# Editing a nanobody against 3-octaprenyl-4-hydroxybenzoate carboxy-lyase

The target was 3-octaprenyl-4-hydroxybenzoate carboxy-lyase from a Kiritimatiellaceae bacterium.

Target sequence: MNLVLALTGASGSYVAKSIMKKSKWPITLIASKMGRMVYEQEVDNFSWLEENADQVWKDSDLSATVSSGSVPTVGMVVVPCSANTLGKVSHGIADSLVSRAVHCHLKERRKVVLCIREAPWSSITAKNASLFSEAGGIVMPVSPPYYMGKGRKPDEIKVSEMLDFYADHVLSLFGQEADQTWEDVRKWGNK

Starting nanobody, numbered sequentially like the target: QVQLVESGGGSVQAGGSLRLSCAASGSTIDSYAMAWFRQAPGKGREGVAVIAFTTKYADAVKGRFTISQDNAKNTLYLQMNSLKPEDTAMYYCAAVRSYDSLRSLLLAESLDYWGQGTQVTVSS

The two are predicted to dock like this:
């Protein structure tokens, strides 16, 4: 069974790369045009995700089988999740493949995690997050805890280390054992 | 179902240029991964260029050919520059909705929808 990994147009795209590297499950990748563009701004060439995924769909393909309840999945992660996407899925608007797949996961009572980076929150965003949580989804702000630094000063900690720690936590929500040592995170650094 | 119709083929001398077009109907190509393939006489279909989120080219055409698409016109293009006699082939437009990797799109078995082809002939 595949883990569904979806990118929307928001900051925090490195987490998607980290999840792709760390996931024990095959990945079904869904991306919007804006999700690709933001990833390329923040991380690297999107071809890396395209080549490392096990199945790829464009967000514009509304007939994709990944939005079908008869196709089993490990669950779904939307990272980064835009405030717009949160608003749509909290109110049952299913006008894209990502939003249809989120809806499918909710109705099948499968785990779905929305990784929201945007700050500050309006009261609208807060109400949408509450509504999505009540519907059985998980809203998980991209805010890794500072204690992951284990006594280091802020200027000694790479942002990628904090985001890798966050990605481990995301995967643990689906039952993957966390791989949270600094040695392991350090080994993932780009050459 | 998407229907694909190629055009823009013809005869050209070595060093020349051609622009192939693939008009799509029945569905928007925005939701597909798109590719150009070619088949020389007595050979199998070989991948030339693919476009999905990013692009990939066969080594034989890299730097000479450019794949692009215009979603508003629902049309795929192949700009072919510095043409060589070995580029002589029937060129096909192809599409698929999901794929395993960008590299796999250069393999004919990975594509589901095909046009009828347009002939390109490059003379020395």
């Amino acid at each position: 069974m595949n883990l569904v990994l979806a990118l929307t147009g928001a900051s925090g795209s490195y987490v998607a790369k980290s999840i792709m590297k760390k996931s024990k499950w095959p990945i079904t990748l869904i991306a919007s045009k804006m999700g690709r563009m933001v990833y390329e701004q923040e991380v690297d060439n999107f071809s890396w995700l395209e080549e490392n995924a096990d199945q790829v769909w464009k967000d514009s393909d509304l007939s994709a089988t990944v939005s079908s309840g008869s196709v089993p999945t490990v669950g779904m992660v939307v990272v980064p999740c835009s405030a717009n996407t949160l608003g749509k899925v909290s109110h049952g608007i299913a006008d894209s493949l990502v939003s249809r797949a989120v809806h499918c996961h909710l109705k099948e009572r499968r785990k779905v995690v929305l990784c929201i980076r945007e700050a500050p929150w309006s009261s609208i965003t807060a109400k949408n997050a509450s509504l999505f949580s009540e519907a059985g989804g998980i809203v998980m702000p991209v805010s890794p805890p500072y204690y992951m630094g284990k006594g280091r000063k802020p200027d000694e900690i790479k942002v990628s280390e904090m985001l890798d720690f966050y990605a481990d936590h995301v995967l643990s929500l689906f039952g993957q054992e966390a791989d949270q040592t600094w040695e392991d995170v350090r080994k993932w650094g780009n050459k | 179902q998407v229907q694909l119709v190629e055009s823009g083929g013809g005869s050209v001398q070595a060093g020349g240029s051609l622009r192939l077009s693939c008009a799509a109907s029945g569905s928007t190509i925005d939701s597909y991964a798109m590719a150009w393939f070619r088949q020389a006489p007595g050979k199998g279909r070989e991948g030339v260029a693919v476009i999905a989120f990013t692009t990939k080219y066969a080594d034989a055409v890299k730097g000479r050919f450019t794949i692009s698409q215009d979603n508003a016109k629902n049309t795929l293009y192949l700009q072919m520059n510095s043409l060589k006699p070995e580029d002589t082939a029937m060129y096909y437009c192809a599409a698929v909705r999901s794929y395993d990797s960008l590299r796999s799109l250069l393999l004919a078995e990975s594509l589901d929808y095909w046009g009828q082809g347009t002939q390109v002939t490059v003379s020395s």

All structures and binding effects described here were computed, and none was measured.

## The CDR2 and CDR3 aromatics and their neighbors

The first trial made A52→P + F53→Y + Y99→Q in the nanobody. A52 only grazed the target, whereas F53 nestled among its A31, R36, F46, E50, V56 and K58, and Y99 hydrogen-bonded to its E50 and V56. Predicted binding was much weaker, with no reliable placement of the nanobody. Disturbing both aromatics may have been costly, though the proline could also have distorted CDR2.

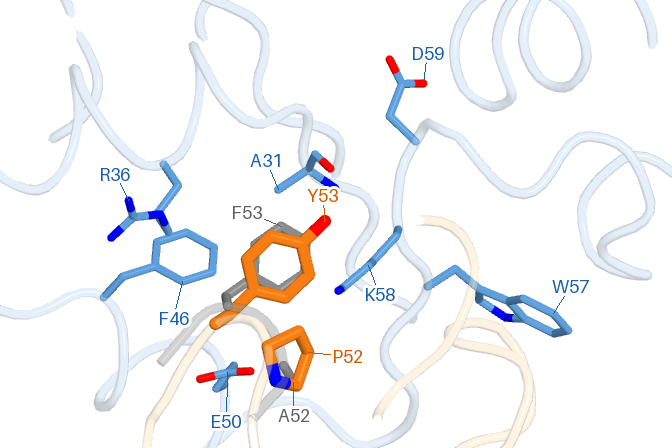
F53→Y and A52→P laid onto the parent's pose near target R36, F46, E50 and K58, with old side chains gray, new ones orange and target residues blue. Throughout, dashed lines are the polar contacts of just the one model drawn; the description keeps to bonds found in a majority of the models.

S98→L enlarged a CDR3 serine that rested against the target's W57. This edit was predicted to destabilize the complex severely, and the binding mode became uncertain. Leucine often pairs well with tryptophan, but there was probably too little room here.

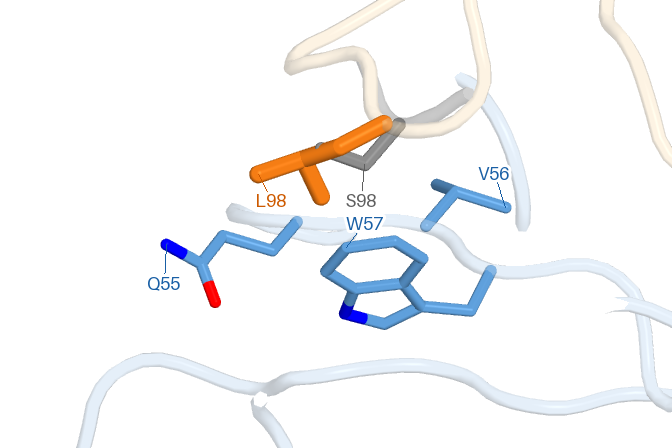
S98→L beside target Q55, V56 and W57.

## CDR1 and the contacts around it

Next came D30→Y + S31→D + R103→S. In CDR1, D30 had formed a salt bridge with the target's K33, and S31 lay against its S60 and D61. In CDR3, R103 paired with the target's E51. The variant was expected to be a stronger binder and became the parent sequence.

Y30 leaned on target S60, D31 hydrogen-bonded to it, and S103 hydrogen-bonded to target E51. The nanobody's L102 gained a backbone bond to target E50, while its R97 loosened from target S63. The new hydrogen bonds may have outweighed the lost salt bridges, but no one edit could be credited.

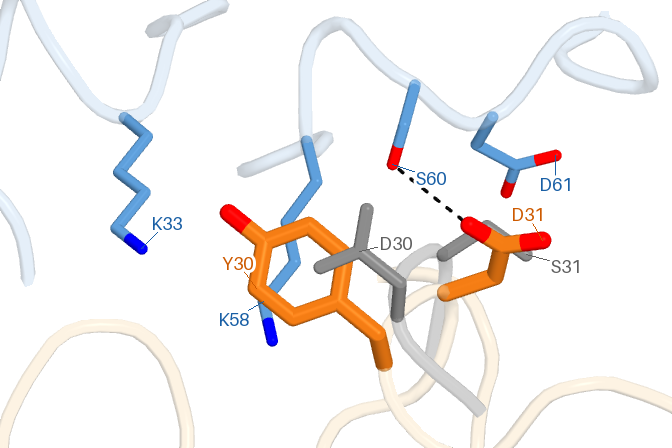
D30→Y and S31→D with target K33, K58, S60 and D61.

Y32→E changed a CDR1 residue that bonded through its backbone to the target's K58. Predicted binding was weaker. E32 hardly reached K58, and a new contact between Y30 and target K33 did not compensate. The tyrosine ring may have held the backbone in position for that bond.

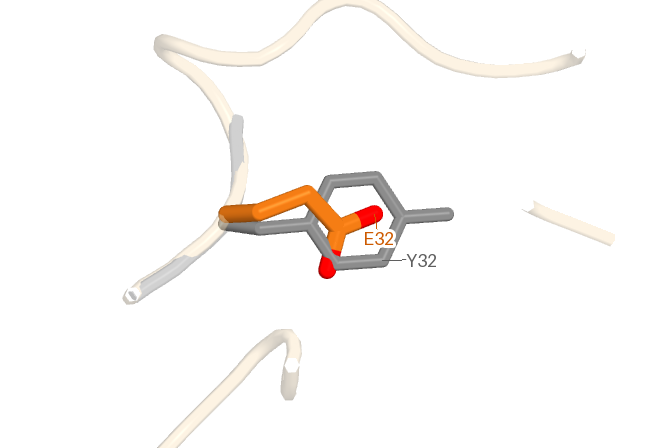
Y32→E, with no target residue near enough to be drawn.

## CDR2 and the target's F46–E51 helix

D31→N + F53→A + S101→Q altered the hydrogen-bond partner of target S60, the ring beside target F46, and a serine touching target E51. The combination was predicted to destabilize the complex greatly, and no dependable pose emerged. Removing the well-surrounded ring was a plausible cause, though it was not tested alone.

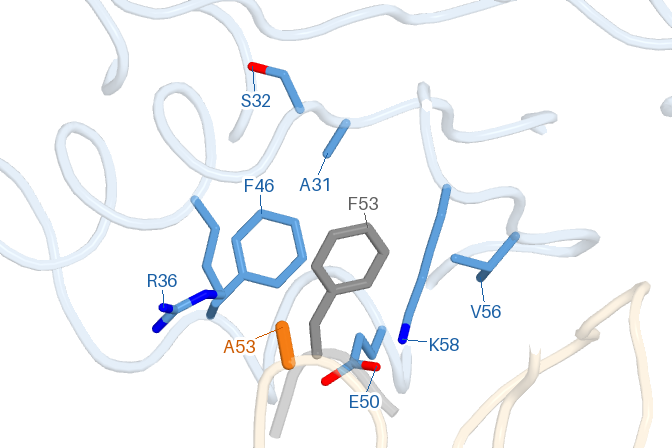
F53→A laid onto the parent's pose among target A31, R36, F46, E50, V56 and K58.

T54→F + L102→R replaced two residues along the target's helix. T54 touched its F46 and S47 and hydrogen-bonded to E50, while L102 lay against its S47, E50 and E51. A far weaker binder was expected, and its position was unresolved. Phenylalanine lacks threonine's hydroxyl, and either larger side chain might have crowded the helix.

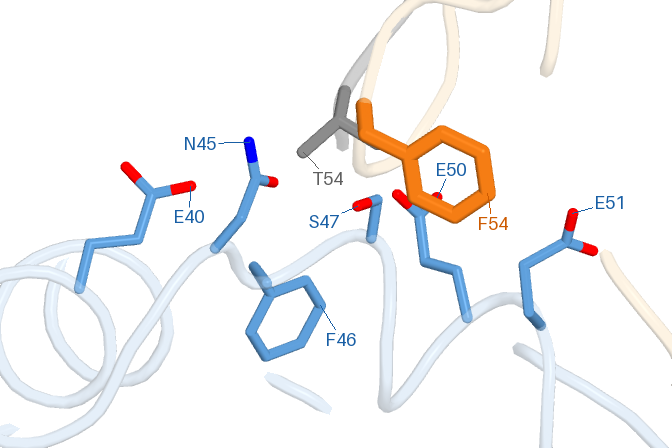
T54→F laid onto the parent's pose near target F46, S47 and E50.

Y30→D + T54→S restored the original aspartate in place of the tyrosine touching target S60, and trimmed the threonine bonded to target E50. The pair was predicted to stabilize the complex and was carried into the parent sequence. D30 recovered its salt bridge with target K33. S54 kept the bonds to E50 and added one to the backbone of target S47, perhaps because losing the methyl group let the hydroxyl turn. Either edit could have supplied the gain.

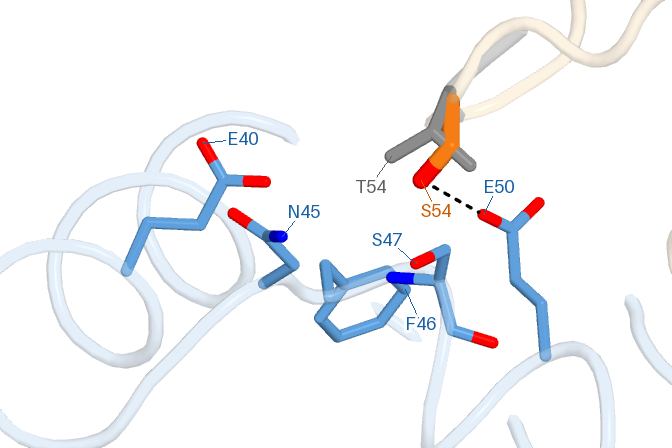
T54→S beside target F46, S47 and E50.

## CDR3, CDR2 and the target's Q55–K58 strand

In S98→M + S103→H, the outgoing serines had touched the target's W57 and hydrogen-bonded to its E51, respectively. Predicted binding was far weaker, without a trustworthy pose. Methionine may have met the same shortage of space as leucine, although histidine could have contributed.

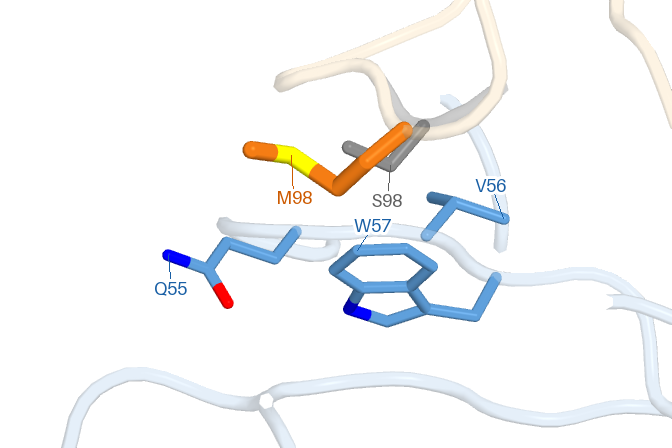
S98→M next to target Q55, V56 and W57.

A52→L + Y99→N + S103→R changed an alanine at the margin of the contact, the tyrosine spanning target E50 and V56, and the serine bonded to target E51. This variant was expected to be a much weaker binder and could not be placed with confidence. The starting design had accommodated R103, so suspicion fell more on the lost ring or added bulk in CDR2.

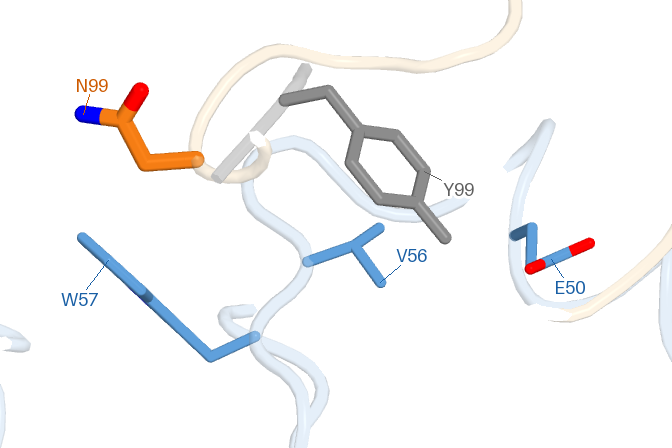
Y99→N with target E50, V56 and W57.

S54→A + R97→L removed a hydroxyl beside the target's S47 and E50, along with the arginine paired with its D61. The edits were predicted to destabilize the complex substantially, leaving no credible binding mode. Neither nonpolar replacement could make those side-chain bonds, which probably mattered.

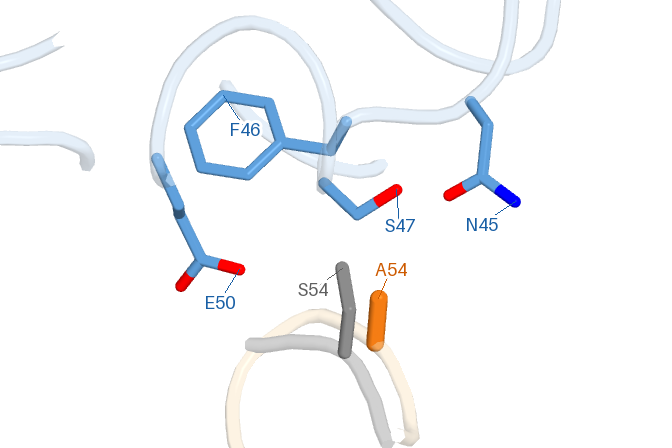
S54→A near target F46, S47 and E50.

D100→Y replaced a CDR3 aspartate that only skimmed the target's E50 and A53–V56. Predicted binding became much weaker. The tyrosine skimmed the same residues, so the contacts did not explain the loss.

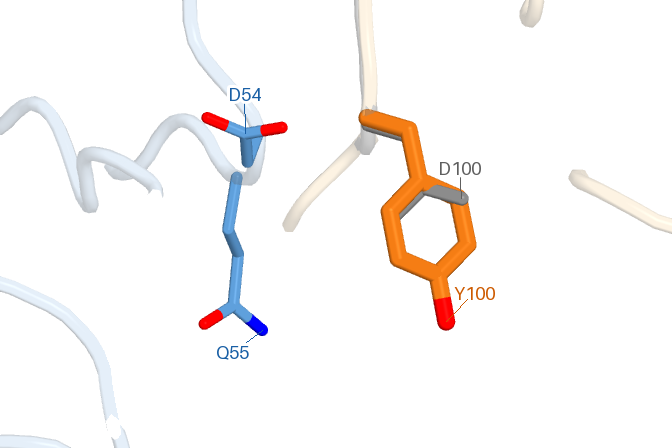
D100→Y alongside target D54 and Q55.

S98→G removed the side chain resting against the target's W57. The result was expected to be a stronger binder, and it became the parent sequence. G98 made only faint contact with target V56 and W57. Together with the leucine result, this suggested that clearance or backbone freedom mattered more here than side-chain contact.

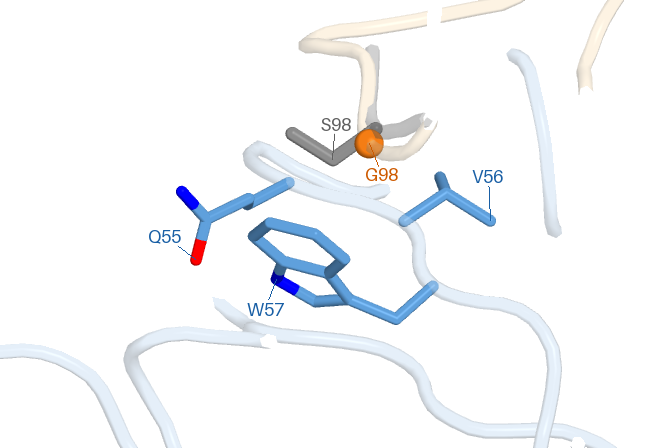
S98→G facing target Q55, V56 and W57.

F53→W + S54→T enlarged both the ring lodged between the target's helices and strand and the serine bonded to its S47 and E50. Predicted binding was far weaker, and the pose was uncertain. Threonine had been tolerated in earlier parents, making an oversized tryptophan the likelier cause.

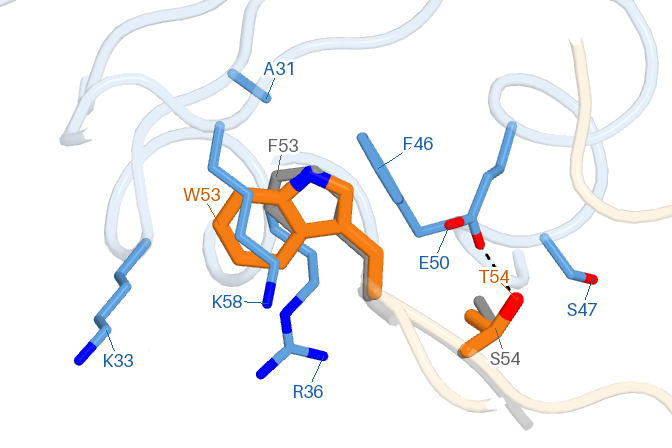
F53→W and S54→T near target R36, F46, S47, E50 and K58.

## The polar contacts at the edges

R97→Y + G98→V + S103→N changed the partner of target D61, the glycine facing target W57, and the serine bonded to target E51. The set was predicted to destabilize the complex heavily. Y97 and V98 both found contacts along the target's strand, but N103 had no lasting partner. The nanobody's K56 lost a salt bridge to target E51, and its D31 left target S60 to sit near the like-charged D59. Added bulk may have shifted the nanobody away from its polar partners.

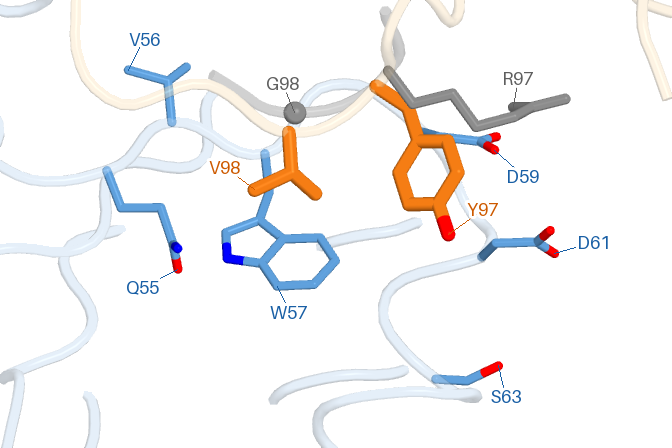
R97→Y and G98→V with target Q55, W57, D59 and D61.

D30→G + S54→N replaced the aspartate paired with the target's K33 and the serine bonded to its S47 and E50. A much weaker binder was expected. N54 hydrogen-bonded to target R36 and E50, and F53 gained a backbone bond to R36. However, the K33 salt bridge, the bond to S47 and L102's backbone bond to E50 disappeared, and these losses apparently outweighed the gains.

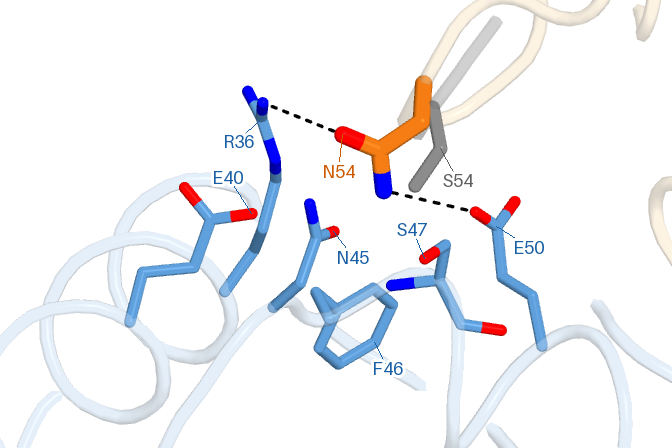
S54→N among target R36, F46, S47 and E50.

S103→E swapped out the serine hydrogen-bonded to the target's E51. Predicted binding was much weaker. E103 held no consistent contact, S101 came away from E51, and L102 lost its backbone bond to target E50. Repulsion between the glutamates probably pushed this part of CDR3 off the helix.

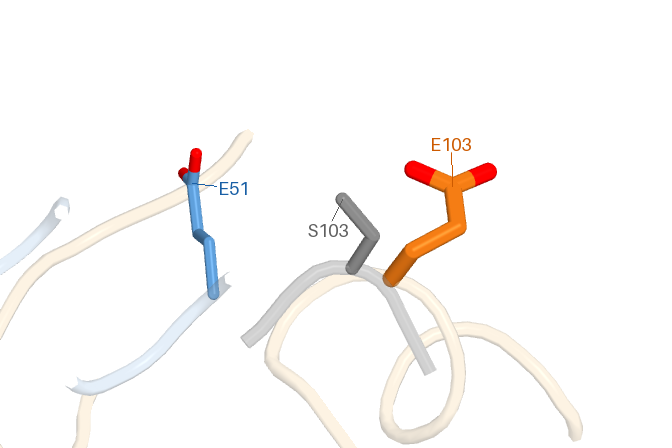
S103→E opposite target E51.

D31→R + Y99→F + S101→L altered residues that hydrogen-bonded to target S60, hydrogen-bonded to target E50, and touched target E51, respectively. Together they were predicted to destabilize the complex sharply, and no convincing pose remained. Losing the tyrosine hydroxyl, reversing a charge or placing leucine beside an acid could each have contributed.

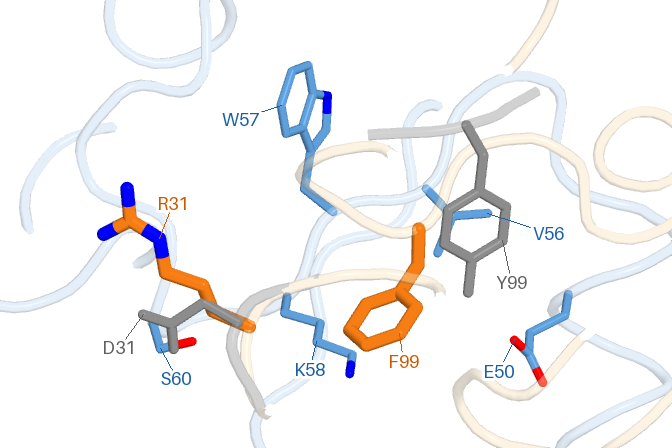
D31→R and Y99→F laid onto the parent's pose near target E50, V56, K58 and S60.

## The whole interface

The best design carried S31→D + T54→S + S98→G + R103→S relative to the start. It was expected to be a much stronger binder, and its interface was modelled with confidence.

Final sequence: QVQLVESGGGSVQAGGSLRLSCAASGSTIDDYAMAWFRQAPGKGREGVAVIAFSTKYADAVKGRFTISQDNAKNTLYLQMNSLKPEDTAMYYCAAVRGYDSLSSLLLAESLDYWGQGTQVTVSS

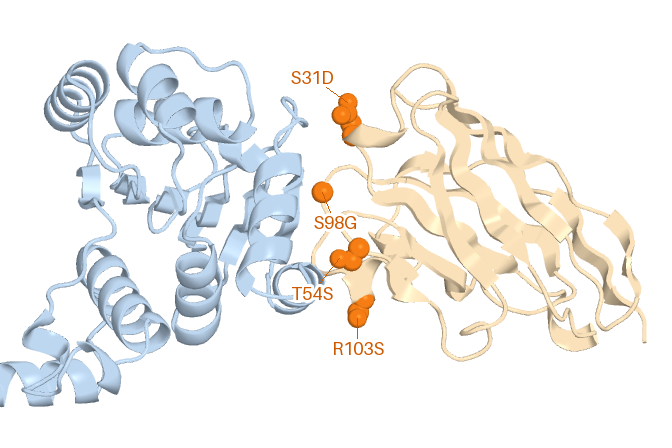
The final complex, with the target pale blue, the nanobody pale orange and side chains that differ from the start shown as orange spheres.

The predictions favored an aromatic core, with the nanobody's F53 among target A31, R36, F46, E50, V56 and K58, and its Y99 against target V56 and hydrogen-bonded to E50. Every variant that changed either ring fared badly, though each carried other edits too.

Around that core, they favored small hydroxyl-bearing residues facing the target's acidic helix: S54 at S47 and E50, and S101 and S103 at E51, with L102 lying alongside. Glycine did best at nanobody position 98, opposite target W57. At the edges, the best model paired nanobody D30 with target K33, K56 with E51 and R97 with D61, while D31 bonded to target S60 and Y32 to target K58.

The predictions argued most directly against bulk at nanobody position 98, glutamate at 32 or 103, and tyrosine at 100. They also discouraged trading established polar bonds for larger side chains, even where those made new contacts.